# Designing a nanobody against 3-hydroxyacyl-ACP dehydratase

The target is 3-hydroxyacyl-ACP dehydratase from Actinomycetes: MTSPVLAVPRPVREPARDEGSGAWSAGFSVTITGDEPVFAGHYPDFPIFPGVCVMECVRRAAEAVMPPGAEGARLAAVESCRFLTAVHPGDELGIELSWSPRGEDWRCVARVETERGRAASIRLRYRREDPA

The starting nanobody, numbered sequentially along its chain: EVQLVESGGGVVQPGGSLRLSCAASGSTVSGYLMAWYRQAPGKQRELVALISEGGSPSSADSVKGRFTISRVNAKDTVYLQMNSLRPEDTALYYCYMEKSSGGIWSIYWGQGTLVTVSS

This is the structural model for those sequences.
């Protein structure tokens, strides 16, 4: 266990290439419990799972299902993050991932939902470290 | 514009210590969540430690007890004290700031400071 975030994404839809878009997609579920260390400070009277922690769940899920051909690609940028509704202890995150190539790079788009609707949209850029 | 500038990296022997600094300009650090990430050659970027707006720290199990994140808001600076360093701690270390407003999150990364732990 190498993360400050205890929550671990569980696969709920195996990765597959979407025939319409050609994107490599997968689904994960993540249970957010009150045991998360971050809640001690964010916030004691009104716990909110911060964006960095949502992104950690997304990153772990994305890297668990990297598409064929993305071997050796490493996170190069967070191209966008939108956090729309708060995530609280007890919430179940549904994470829908879509990987696609972008030139020599890869993009992973994540949609994160709770029972209250969309909680986040995150776009990650992965790049193969260039062999010299 | 918000800039994060890391410093304090260098070469150290196993068991040694370093203190990394992250100075913010174009924004305060007060009221915002701050974090440190690292990325070793050939490995994915990983979250190492974070500190809440109120100063409550949290760290990855692999560095717990050895690394301490802290903040000094009056200096707009965040620190990572690294003790009992090991070769596997060798990485480029990045500062991270998270600002949120009206449902939109702005995140900022530093350029990184290199830590090399060599036997």
């Amino acid at each position: 266990m190498t993360s400050p975030v205890l929550a671990v994404p569980r696969p709920v839809r195996e990765p597959a290439r979407d025939e319409g878009s050609g994107a490599w997609s997968a689904g994960f579920s993540v249970t957010i419990t009150g045991d998360e260390p971050v809640f001690a400070g964010h916030y004691p009277d009104f716990p909110i799972f911060p964006g960095v922690c949502v992104m950690e769940c997304v990153r772990r899920a994305a890297e668990a299902v990297m598409p064929p051909g993305a071997e050796g690609a490493r996170l190069a940028a967070v191209e966008s993050c939108r956090f729309l509704t708060a995530v609280h202890p007890g919430d179940e995150l549904g994470i829908e991932l879509s990987w696609s190539p972008r030139g020599e790079d890869w993009r992973c788009v994540a949609r994160v939902e709770t029972e209250r609707g969309r909680a986040a949209s995150i776009r990650l850029r992965y790049r193969r470290e260039d062999p010299a | 514009e918000v800039q994060l500038v890391e410093s304090g990296g260098g070469v150290v022997q196993p068991g040694g210590s370093l203190r990394l600094s992250c100075a913010a300009s174009g924004s305060t650090v007060s009221g915002y969540l701050m974090a440190w990430y690292r990325q070793a050659p050939g490995k994915q970027r990983e979250l190492v430690a974070l500190i809440s707006e109120g100063g409550s720290p949290s760290s990855a199990d692999s560095v717990k007890g050895r690394f301490t994140i802290s903040r000094v808001n009056a200096k707009d600076t965040v620190y990572l004290q690294m003790n009992s360093l090991r070769p596997e701690d060798t990485a480029l270390y990045y500062c991270y700031m998270e600002k949120s407003s009206g449902g939109i999150w702005s995140i900022y990364w530093g350029q990184g400071t290199l830590v090399t732990v060599s036997s």

All structures and binding effects here are computed rather than measured, so they may be mistaken.

## CDR2 and position 98 of CDR3

Q: What does L50V do in the nanobody's CDR2?

A: It comes out far behind the starting design in the prediction. L50 packs against target V38, whereas valine, one carbon shorter, loses that contact and only grazes target P4 and V52. The position probably needs leucine's reach. The starting design remains the baseline.

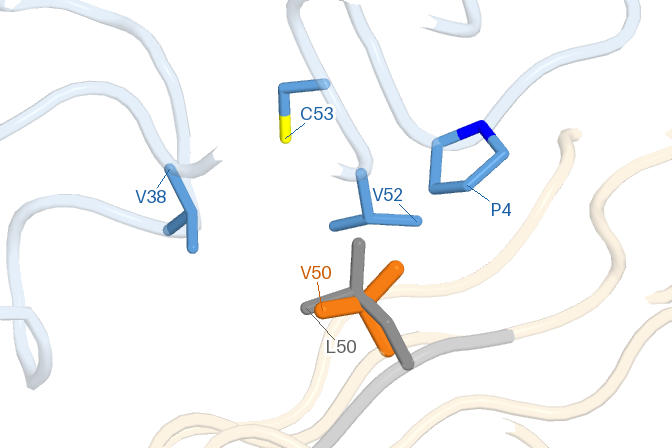
L50V near target P4, V38, V52 and C53, with the old side chain in gray, the new one in orange and target residues in blue. The close-ups each come from a single predicted structure, whose polar contacts are dashed; the text counts only contacts that most of the models share.

Q: How does E98S in CDR3 fare?

A: Predicted binding is sharply reduced, and the mutation is dropped. E98 lies against target G51 and hydrogen-bonds to the backbone of G51 and V52. With serine, no reliable binding pose emerges. A carboxylate is a good partner for backbone NH groups, and serine's small hydroxyl likely cannot reach or replace it.

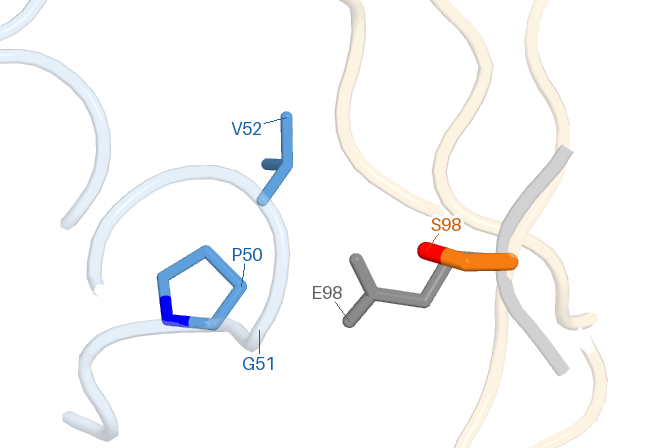
E98S overlaid on the baseline pose, with target P50, G51 and V52.

Q: What happens with S59F, in CDR2?

A: This design comes out ahead in the prediction and becomes the baseline. Serine only brushes target P4, and phenylalanine makes similarly faint contact with S3 and P4. The contacts do not explain the gain.

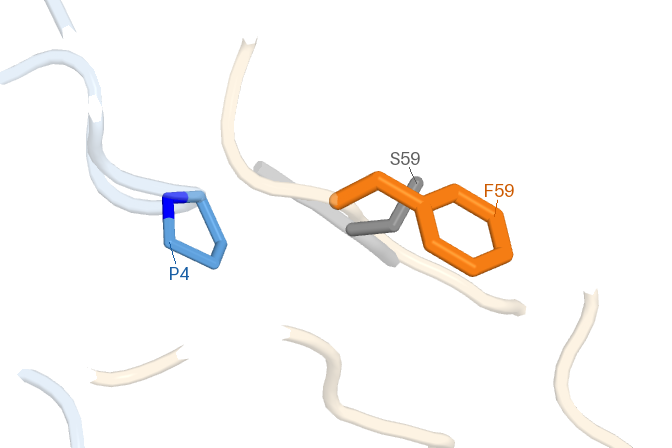
S59F beside target P4.

Q: With F59 in place, what is the effect of E98L?

A: The design falls far behind in the prediction, so E98 stays. The glutamate packs against target P50 and G51 and bonds to the backbone of G51 and V52. Leucine offers comparable bulk, but its side chain cannot form hydrogen bonds, and the complex no longer has a dependable pose. Filling the space appears to be insufficient.

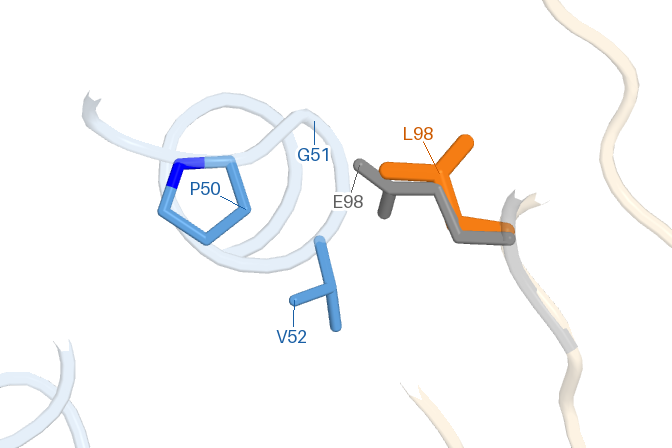
E98L superimposed on the baseline pose, next to target P50, G51 and V52.

## CDR3 and position 59

Q: What do Y96V and S106G do together in CDR3?

A: Predicted binding is improved, and both mutations join the baseline. Y96 packs against target V52 and M55, while the smaller valine just skims V52. S106 has no consistent target contact, and glycine comes lightly against target C81 and F83.

The new interactions appear elsewhere. Nanobody Y37 now packs against target M55, nanobody I107 meets target V52, and the backbone of nanobody W105 hydrogen-bonds to that of target F83. Removing the tyrosine ring may let its neighbors settle closer, or the change at 106 may help the loop line up with the target's strand. Since the mutations arrive together, neither can take the credit.

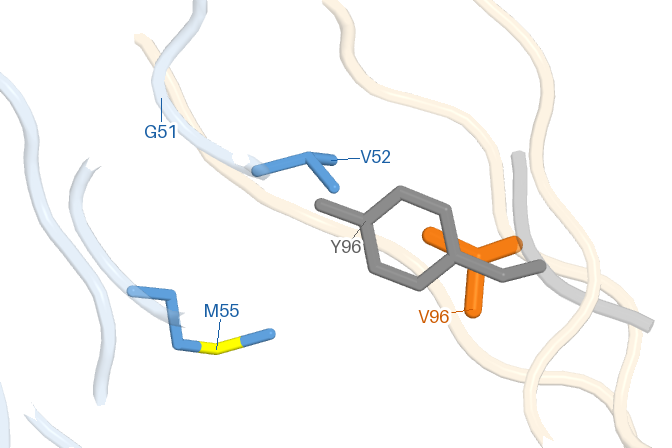
Y96V with target G51, V52 and M55.

Q: What if F59S restores the original serine?

A: Predicted binding is essentially unchanged, and the baseline keeps F59. Either side chain makes only glancing contact with target P4. Whatever phenylalanine contributed earlier, it seems dispensable alongside V96 and G106, a reminder that a mutation's value can depend on its background.

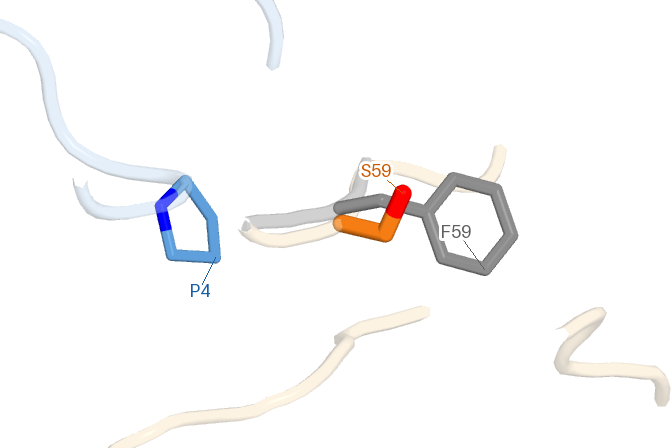
F59S next to target P4.

Q: How does E98L behave alongside V96 and G106?

A: Once again predicted binding is greatly reduced, and the baseline holds. Here E98 nestles against target P50, G51 and V52, still bonding to the backbone of the last two. The leucine version yields no trustworthy pose, suggesting that the new contacts around CDR3 cannot make up for those hydrogen bonds.

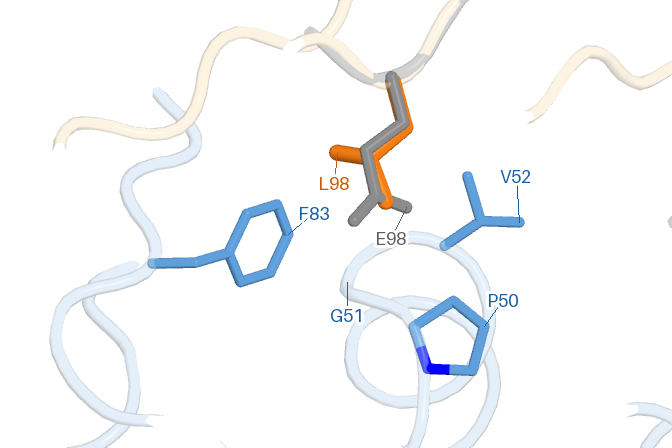
E98L laid onto the baseline pose, with target P50, G51, V52 and F83.

Q: What comes of pairing F59S with the CDR3 mutation I107D?

A: The pair lands well behind in the prediction and is discarded. F59 has little contact to lose, but I107 rests on a largely hydrophobic patch formed by target V52, M55, C81 and F83. The mutant cannot be placed on the target with confidence.

Because F59S alone makes no appreciable difference on this baseline, I107D is the likely cause. Aspartate would remove nonpolar packing and put a charge where it is costly to strip away water.

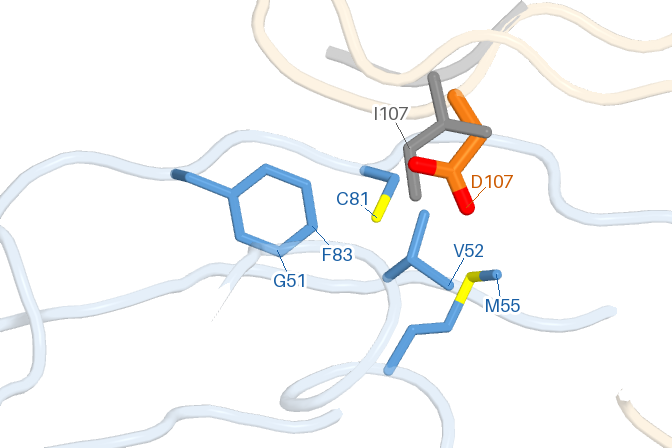
I107D overlaid on the baseline pose, among target G51, V52, M55, C81 and F83.

## Around target V52 and its neighbors

Q: How do A35M in CDR1 and I104L in CDR3 fare as a pair?

A: Predicted binding is heavily reduced, so neither is kept. In the baseline, A35 is in slight contact with target V52, as I104 is with target R82. The double mutant has no convincing pose. Methionine might crowd V52, or leucine's different branching might disturb CDR3, but this design cannot separate the two.

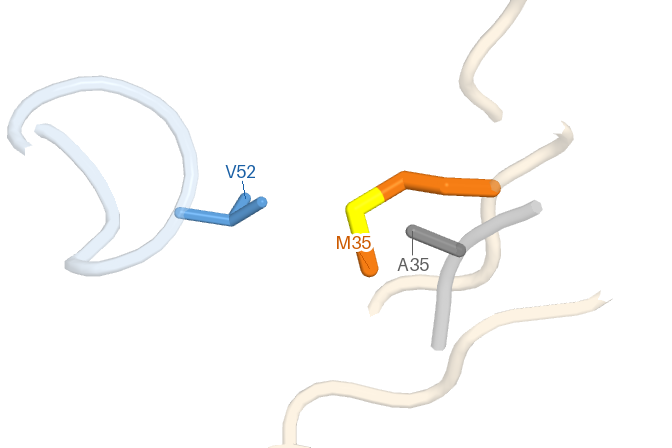
A35M beside target V52.

Q: What about E53F in CDR2 combined with I107E?

A: The prediction puts this design far behind, leaving the baseline as it is. E53 hydrogen-bonds to target H42 and Y43 in the starting design, but by now only grazes Y43. I107 still covers target V52, M55, C81 and F83. With both replaced, the pose becomes uncertain.

As with aspartate, a negative charge at 107 is a plausible culprit, although E53F is not tested alone and may share the responsibility.

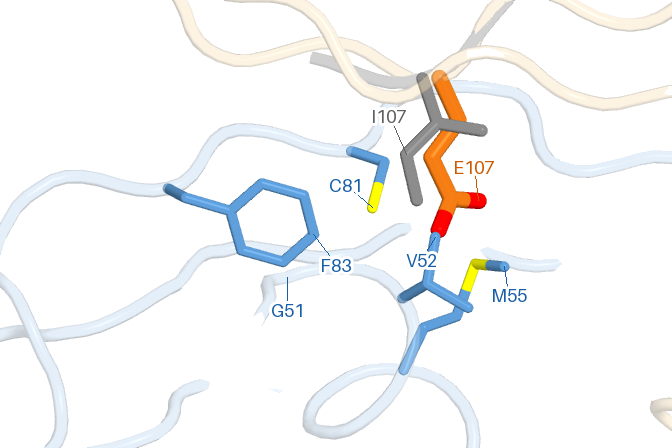
I107E superimposed on the baseline pose, with target G51, V52, M55, C81 and F83.

Q: What is the effect of L33K in CDR1?

A: Predicted binding is reduced by a wide margin, and L33 is retained. Leucine packs against target P50 and V52, both nonpolar, while the lysine variant finds no reliable pose. Lysine has a hydrocarbon stem, but its charged tip is probably a poor match for this surface.

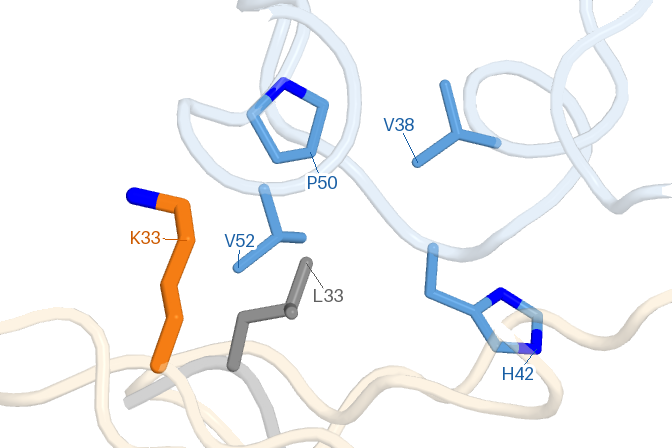
L33K near target V38, H42, P50 and V52.

Q: What happens when S52T in CDR2 accompanies V96L in CDR3?

A: The design comes out about level in the prediction, and the baseline keeps S52 and V96. Nanobody S52 packs against target G41 and hydrogen-bonds to its backbone. Threonine keeps the packing but loses the bond.

At 96, leucine turns valine's faint touch on target V52 into proper packing, while nanobody L47 trades its contact with V52 for one with target E56. Gains and losses may cancel, or each mutation may simply matter little.

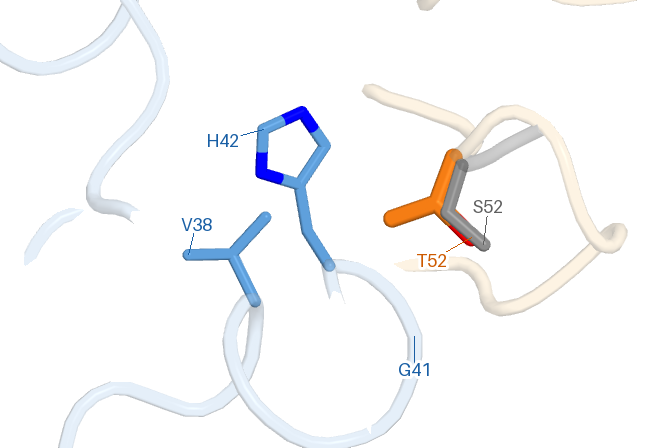
S52T with target V38, G41 and H42.

## CDR3 along the target's loop and strand

Q: How does the nanobody respond to E98R?

A: It ends up far behind in the prediction, and glutamate stays. The baseline's packing on target P50, G51 and V52, with its bonds to the backbone there, gives way to a complex with no dependable pose. Arginine is longer, positively charged and a hydrogen-bond donor. Taken with serine and leucine, it suggests that this site wants an acceptor at glutamate's reach.

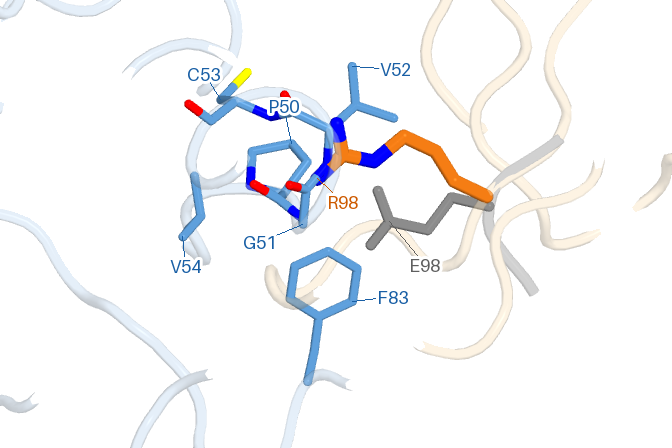
E98R laid onto the baseline pose, with target P50, G51, V52, C53, V54 and F83.

Q: What does I107L do?

A: Predicted binding is improved, making this the new baseline. Leucine keeps isoleucine's packing against target M55, C81 and F83 but gives up V52. Nanobody A35 now packs against target V52, while nanobody Y37 and W109 lose their packing on target M55.

Unlike the acidic replacements, leucine preserves the position's hydrophobic character. Its branch sits one carbon farther out than isoleucine's and may fit the patch more comfortably, though the contacts alone do not show why the exchange pays off.

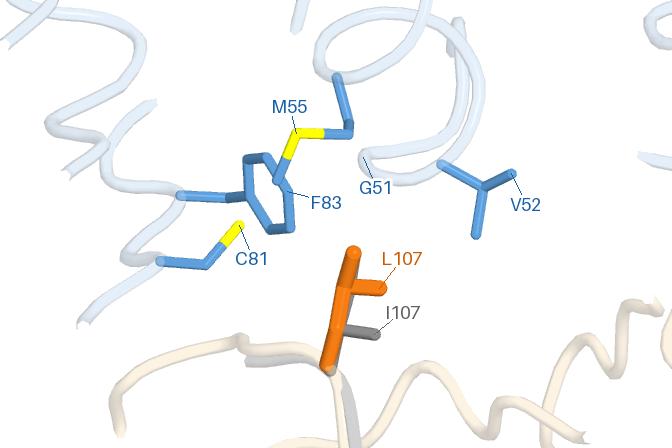
I107L among target G51, V52, M55, C81 and F83.

Q: And G106V, next door?

A: Predicted binding is roughly unchanged, so G106 stays. Glycine lightly touches target C81 and F83, whereas valine packs against target R82. The added contact brings no clear benefit, and the tolerance of valine suggests that glycine's flexibility is not essential here.

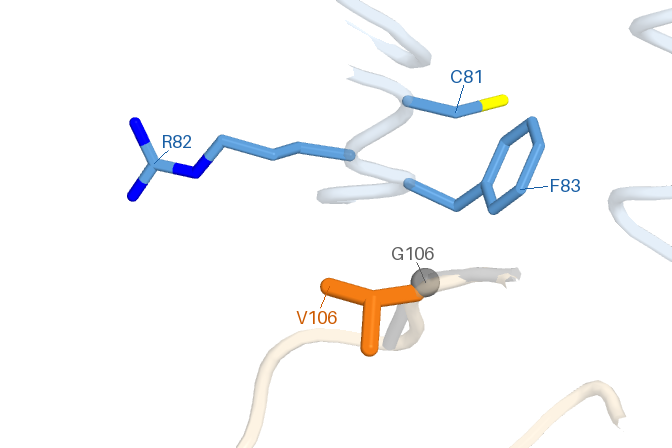
G106V beside target C81, R82 and F83.

## The whole interface

The best design carries S59F, Y96V, S106G and I107L. It comes out far ahead of the starting nanobody in the prediction, and its interface is modelled with confidence.

Its sequence is: EVQLVESGGGVVQPGGSLRLSCAASGSTVSGYLMAWYRQAPGKQRELVALISEGGSPSFADSVKGRFTISRVNAKDTVYLQMNSLRPEDTALYYCVMEKSSGGIWGLYWGQGTLVTVSS

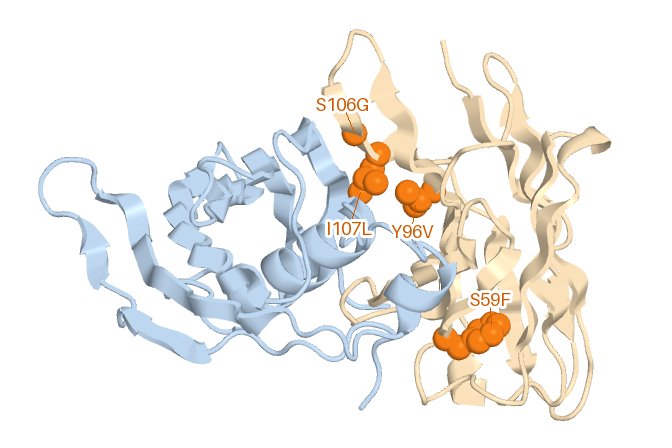
The final complex, with the target in pale blue, the nanobody in pale orange and the side chains that differ from the start as orange spheres.

What this target wants, according to the predictions, is a polar anchor surrounded by well-fitted nonpolar side chains. The anchor is nanobody E98, bonded to the backbone of target G51 and V52. Around it, the predictions favor leucine at 33 against target H42, P50 and V52, leucine at 50 against target V38, and leucine at 107 against target M55, C81 and F83.

Nanobody W105 adds packing and a backbone hydrogen bond with target F83. In the framework, Q39, G42, Q44 and R45 form hydrogen bonds to target R59, A73 to L75, and E129, while Y37 and L47 press on target V52. These positions are never mutated, so their side-chain preferences remain untested.

There is more latitude at nanobody positions 59 (serine or phenylalanine) and 106 (glycine or valine). The favored designs have valine or leucine at 96, although neither is tested in isolation. The predictions argue against serine, leucine or arginine at 98, valine at 50, lysine at 33, the pairing of A35M with I104L and, most likely, an acidic side chain at 107.